# Minibinder designs against primosomal replication protein N

The target is primosomal replication protein N from Pseudomonadota.

Target sequence: MNQEEAAENPNKFGEAGKAGENQFNLTAILVAKSILRYTPAGLPICEFELEHESEQLEASKPRMVKCTVSAVALGVAANQVNGLEVGSLKNWSGFIALRSHKSKSLRFHVCAVREC

Starting binder sequence: SSAKRRALERYIDIYETGFFFDKEEVPLYKRLKEAVLDGDVKEVKKLLKKFSKYSLRNLYEEYVGAPGNKTKKELVDELADFFKKKIYEFLYNN

A model of the two together, with the target as the first chain:
């Protein structure tokens, strides 16, 4: 009897209530950060800017990448970022979401910060 | 009605991820939200006047649009009018 359980576990982009993959990792320098502020629920939050520079392969051709990414961290991660010095080079990981319901701008939600 | 209040609350909840407050303003926002859900237009405007310009600009940007170079008074007046319209739309629309 063939089991169809694996084939019956599709995540239709959140329609089934399950999280899809949304993983974003970036090596970047902390170039600006806000003071701690608080969500309506009272959780600490820190907004910050990350600068990334690297060489990447795109269609088998090298290209230089340099960009600034708007980021935010909540809770424990917010306190961690608040304690970092501007100029720190770290590995940042988290997920991407819109800045707000009405925004078309993306924001990098950082969940973890690691040493390079 | 209870259903209309919940509909307005769901509308407000969508935007709450887009703005943040100084620590002392968190309870002020909770009061503002309750005033909106209660349809208390007068209290809404009274409470809005108590926020910093920074926080008003954030609220404005999320609910209304780009705040530009508006004064605190303009931000308060326009936010109050916005919430008044939403109160009417959700709680009193016939």
């Amino acid at each position: 009897m063939n089991q169809e359980e694996a084939a019956e576990n599709p995540n239709k982009f959140g329609e089934a209530g399950k999280a899809g993959e949304n993983q974003f990792n970036l090596t970047a320098i902390l170039v600006a950060k806000s003071i701690l502020r608080y969500t309506p629920a009272g959780l600490p939050i820190c907004e910050f800017e990350l600068e990334h520079e690297s060489e990447q392969l795109e269609a088998s051709k090298p290209r230089m990448v340099k960009c600034t990414v708007s980021a935010v961290a909540l809770g424990v991660a917010a306190n961690q970022v608040n304690g970092l010095e501007v100029g720190s080079l770290k590995n940042w990981s988290g997920f991407i979401a819109l800045r707000s319901h009405k925004s078309k701008s993306l924001r990098f939600h950082v969940c973890a910060v690691r040493e390079c | 009605s209870s259903a209309k209040r919940r509909a307005l609350e769901r509308y407000i909840d969508i935007y709450e991820t887009g703005f943040f407050f100084d620590k002392e303003e968190v309870p002020l926002y909770k009061r503002l939200k309750e005033a909106v859900l209660d349809g208390d237009v007068k209290e809404v405007k009274k409470l809005l006047k108590k926020f910093s310009k920074y926080s008003l600009r954030n609220l404005y940007e999320e609910y209304v649009g780009a705040p530009g170079n508006k004064t605190k008074k303009e931000l308060v007046d326009e936010l109050a009018d916005f919430f008044k319209k939403k109160i009417y739309e959700f709680l009193y629309n016939n």

All structures and binding outcomes described here are computed, and none has been measured.

## The binder's loop and fourth helix

What does F21V, in the loop after the binder's first helix, do? Predicted affinity falls, and the start remains the running best. F21 rests against target P40 and forms a backbone-to-backbone hydrogen bond with target Y38. Valine may support that arrangement poorly, though this design cannot be placed reliably on the target.

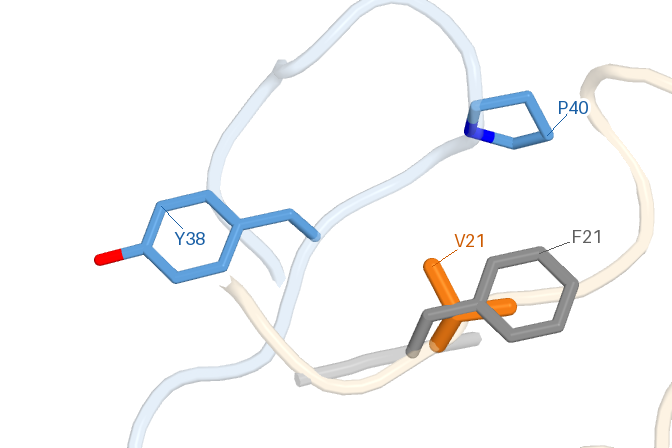
F21V beside target Y38 and P40, with the old side chain gray, the new one orange and target residues blue. Dashes in these pictures mark polar contacts in a single prediction; the discussion ignores those that don't recur across predictions.

How does Y54R/K85E, in the fourth and fifth helices, fare? It is predicted to destabilize the complex. Y54 lies against target R37 and hydrogen-bonds to it, while K85 has no steady target partner. Arginine might repel R37, but the new binding geometry is uncertain and neither change is tested alone.

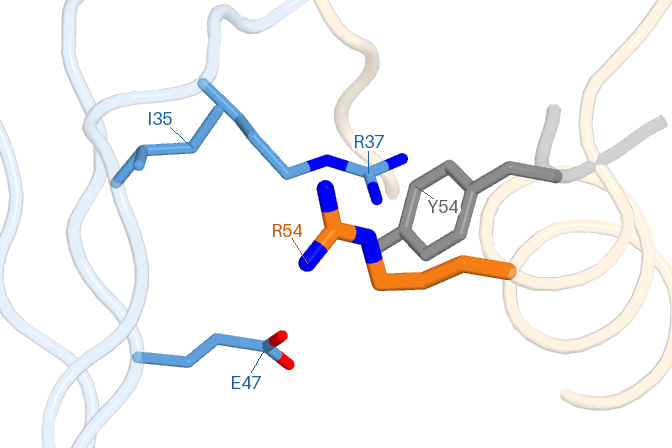
Y54R with target I35, R37 and E47.

What if the loop takes G18M? Predicted affinity is about level, so the start stays. Glycine only grazes target R99 and S100, whereas methionine reaches target H109. Losses elsewhere, including a hydrogen bond from binder E62 to target S100, may offset that contact.

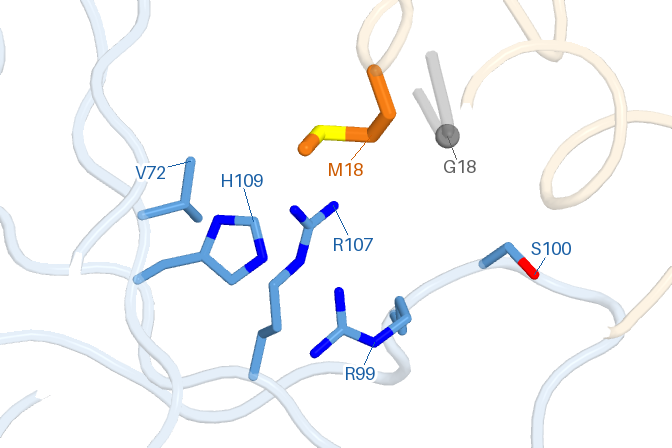
G18M among target V72, R99, S100, R107 and H109.

And G18M/F20E? Predicted affinity rises, making this the running best. E20 keeps phenylalanine's contacts with target I45 and E47, despite the latter's like charge, and adds contact with target R37 and a salt bridge to target R107. M18 now meets target V72 and L74 as well as H109. Since G18M alone is neutral, F20E makes the difference, perhaps partly by giving methionine room.

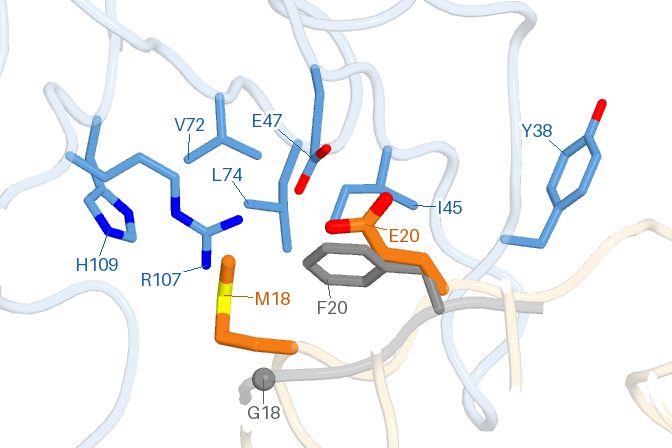
G18M/F20E with target I45, E47, V72, L74, R107 and H109.

What comes of E20F/V26A? Predicted affinity falls sharply, and no dependable bound structure emerges. Phenylalanine cannot keep the salt bridge to target R107, and alanine shortens a second-helix side chain that touches target P40. Either loss could contribute.

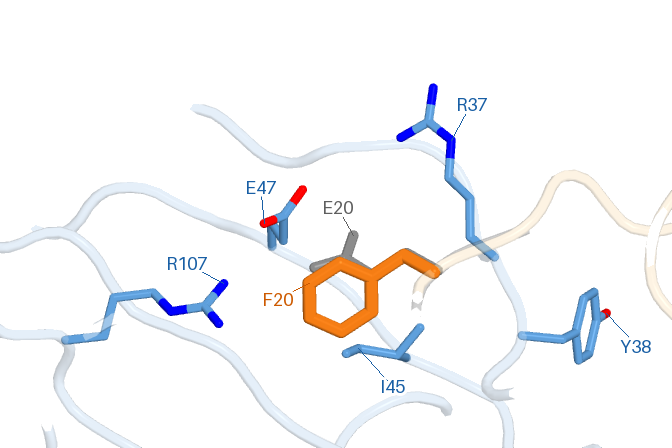
E20F near target R37, Y38, I45, E47 and R107.

## Around target P40, R37 and I45

Does Y29F, in the second helix, matter? It is predicted to destabilize the complex and is not kept. Both rings sit against target P40, so the contacts do not explain why tyrosine's hydroxyl is preferred.

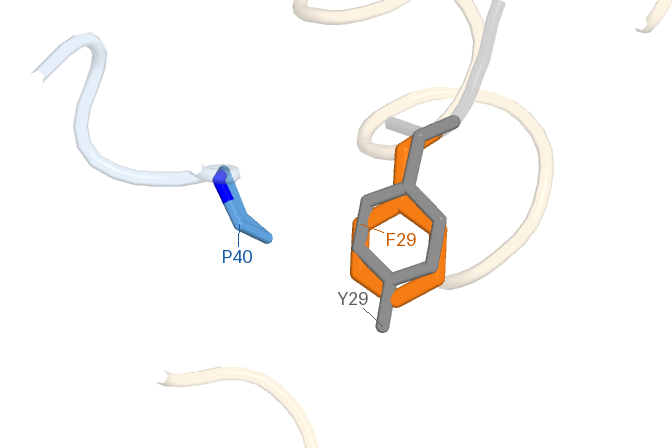
Y29F beside target P40.

How does the loop respond to D22P? Predicted affinity falls steeply. D22 forms a salt bridge with target R37, while the proline design has no trustworthy placement. Proline both removes the charge and restricts the backbone, and this design alone cannot separate the two effects.

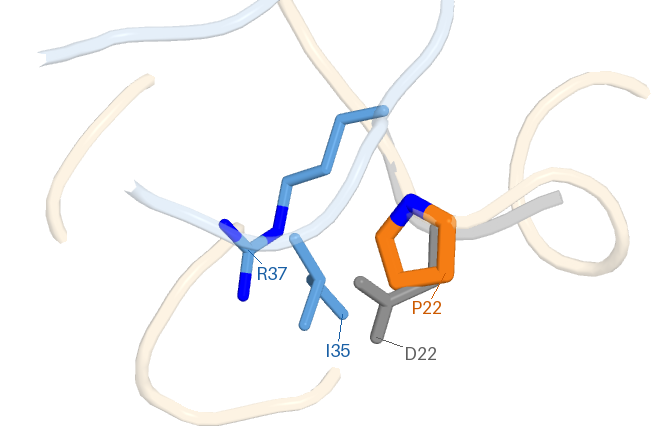
D22P with target I35 and R37.

Where does E20A/E62N lead? The pair is predicted to stabilize the complex and becomes the running best. A20 still touches target R37 and I45, giving up the salt bridge to target R107 but also the like charge beside target E47. Position 62, in the fourth helix, only skims the target before and after. A small, neutral residue may suit position 20, although the credit cannot be divided.

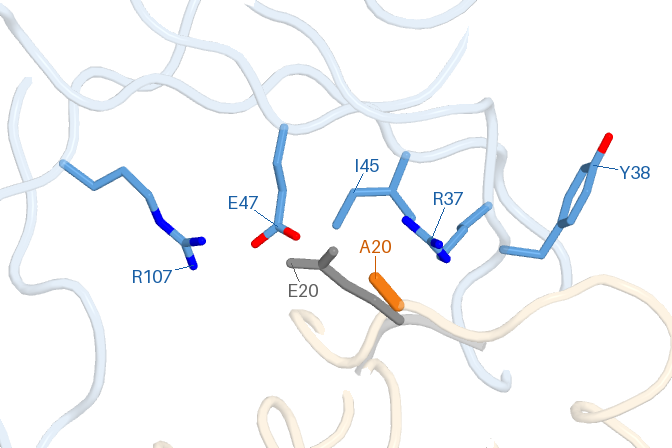
E20A among target R37, Y38, I45, E47 and R107.

## Near target V72, H109 and the R99 loop

What happens with M18G? Predicted affinity falls, so methionine stays. Glycine gives up the contacts with target V72, L74 and H109 and merely brushes target I45 and R107. This suggests that a flexible, nonpolar side chain covering that patch helps in the present loop.

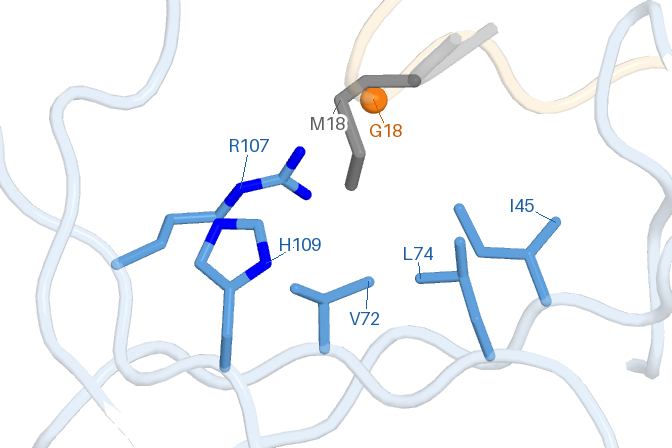
M18G with target I45, V72, L74, R107 and H109.

Does N62W shift the balance? Predicted affinity is essentially unchanged, and asparagine is retained. Tryptophan lies against target R99 and S100, which asparagine hardly reaches, but the added contact brings no evident benefit.

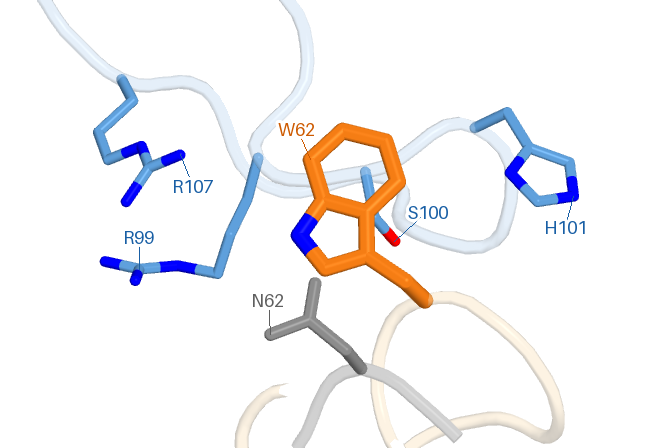
N62W near target R99, S100, H101 and R107.

How does A20F compare? It is predicted to destabilize the complex. The ring keeps alanine's contacts and adds target E47, V72 and R107, but binder M18 loses target V72 and H109. The two binder side chains appear to compete for space, which would also fit the earlier gain from F20E.

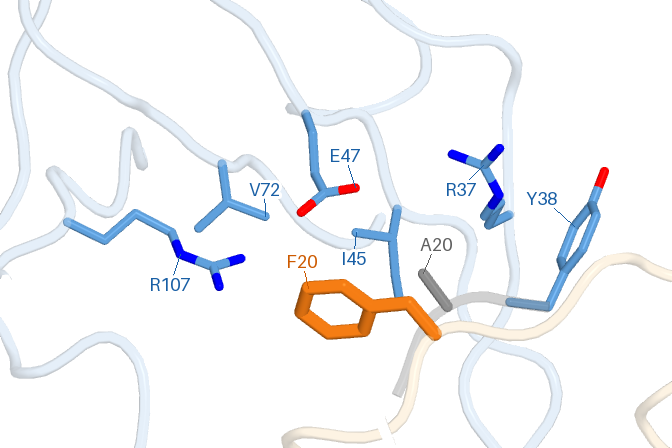
A20F among target R37, Y38, I45, E47, V72 and R107.

## Along target R37 to P40

What is the effect of D22A? Predicted affinity holds about steady, and the running best keeps aspartate. Alanine loses the salt bridge and scarcely meets target R37. That bridge therefore seems dispensable, pointing to backbone restriction as the likelier problem with proline.

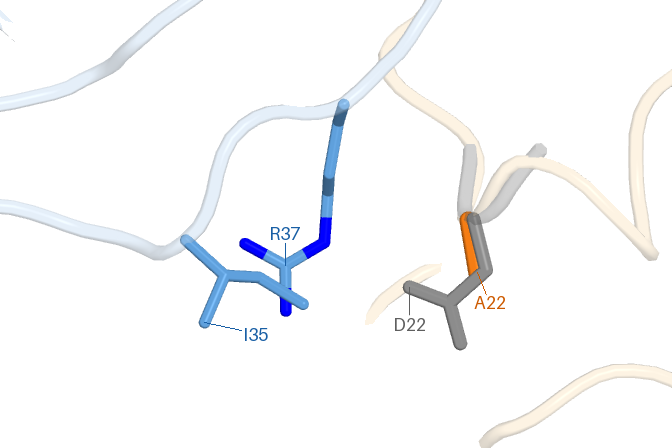
D22A with target I35 and R37.

What about F19V, also in the loop? Predicted affinity rises, and the change is carried forward. Phenylalanine leans on target P40, whereas valine makes only glancing contact with target Y38, T39 and P40. No new interaction explains the gain, though a smaller, branched residue might help the loop settle.

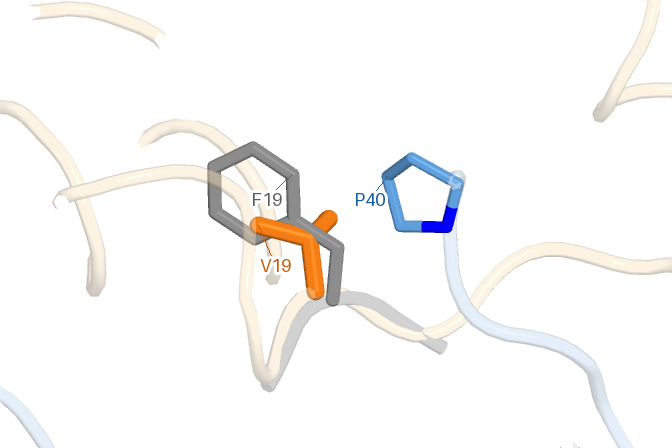
F19V beside target P40.

How does M18G/K23R turn out? It is predicted to destabilize the complex greatly. In the second helix, R23 keeps lysine's contact with target Y38 and adds a hydrogen bond to it, but glycine again uncovers target V72, L74 and H109. The earlier M18G result suggests that this accounts for at least part of the loss.

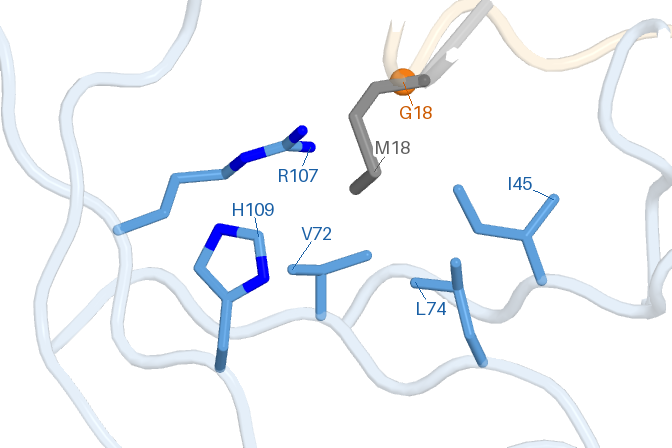
M18G near target I45, V72, L74, R107 and H109.

What follows from A20R/V26R? Predicted affinity falls far below that of the running best, where A20 touches target R37 and I45, and V26 touches target Y38. Arginine at position 20 could crowd the loop and repel nearby target arginines. With both changes together and no reliable bound structure, that remains conjecture.

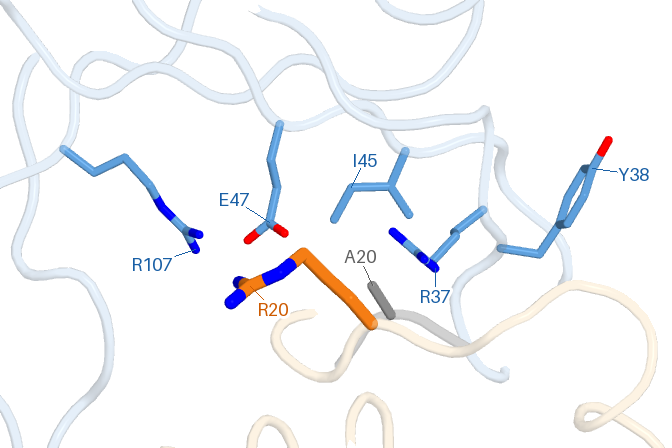
A20R laid onto the earlier design's pose, with target R37, Y38, I45, E47 and R107.

## Beside target K102 and Y38

What does Y63M do in the fourth helix? It is predicted to stabilize the complex, giving a new running best. Tyrosine and methionine both just graze target K102, so the contacts leave the gain unexplained.

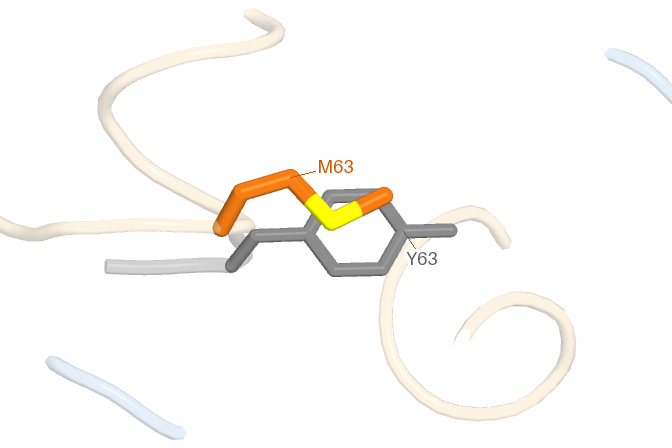
Y63M, with no target residue close enough to be drawn.

How does F21W/V64E fare? Predicted affinity falls by a wide margin. W21 preserves the backbone hydrogen bond to target Y38 and the contact with target P40, and binder position 64 stays at the fringe of target K102. Binder N58 loses its hydrogen bond to target E47, which may contribute, but neither change can be singled out.

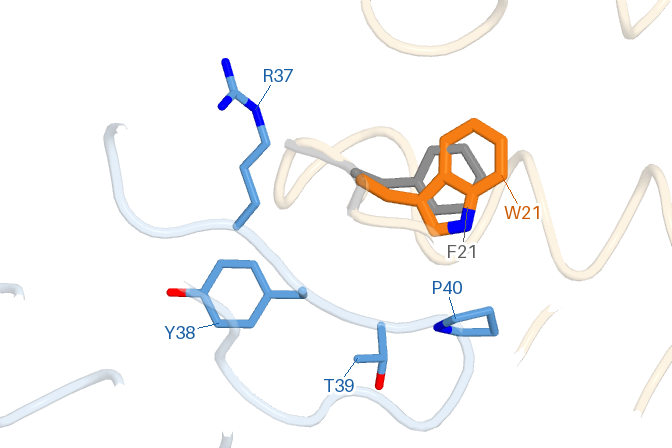
F21W with target R37, Y38, T39 and P40.

And F21Y/K23H? This pair is predicted to destabilize the complex severely and is not kept. Y21 retains phenylalanine's interactions with target Y38 and P40, and H23 touches target Y38 as lysine does. The contacts offer no reason for so large a loss.

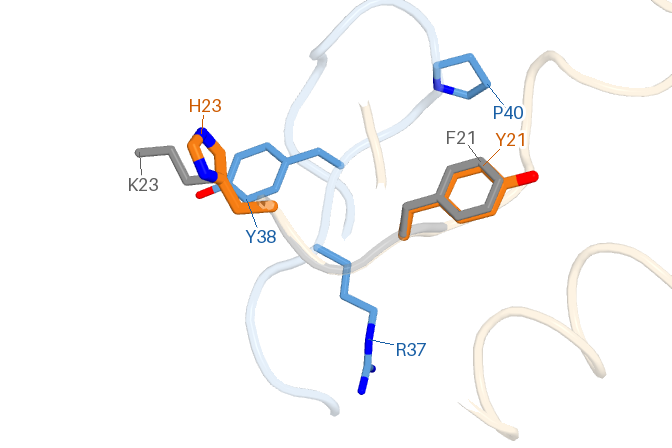
F21Y/K23H beside target R37, Y38 and P40.

## The whole interface

The best design overall carries G18M/F19V/F20A/E62N/Y63M. Its predicted affinity is far above that of the start, and its interface is modelled with confidence.

Final binder sequence: SSAKRRALERYIDIYETMVAFDKEEVPLYKRLKEAVLDGDVKEVKKLLKKFSKYSLRNLYENMVGAPGNKTKKELVDELADFFKKKIYEFLYNN

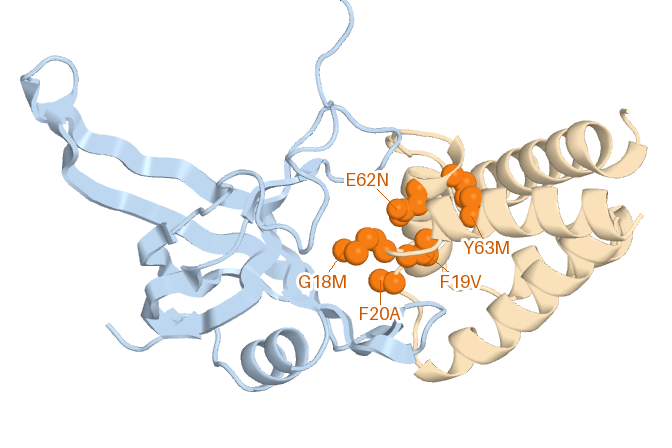
The final complex, with the target pale blue, the binder pale orange and side chains that differ from the start as orange spheres.

What does this target want from a binder? The predictions favor a loop with methionine at 18 covering target V72, L74 and H109, compact residues at 19 and 20, and phenylalanine at 21, whose backbone pairs with target Y38. In the helices they favor tyrosine at 29, against target P40, and methionine at 63. The best design also keeps K23 and V26 against target Y38, and Y54 against target R37, though these three are only changed in pairs.

Position 62 tolerates a large ring, and the charge at 22 appears optional. The predictions argue against proline at 22, glycine at 18, valine at 21 and a bulky ring at 20. Less certainly, they disfavor larger rings at 21 and arginine at 20 or 54, close to the target's own positive charges.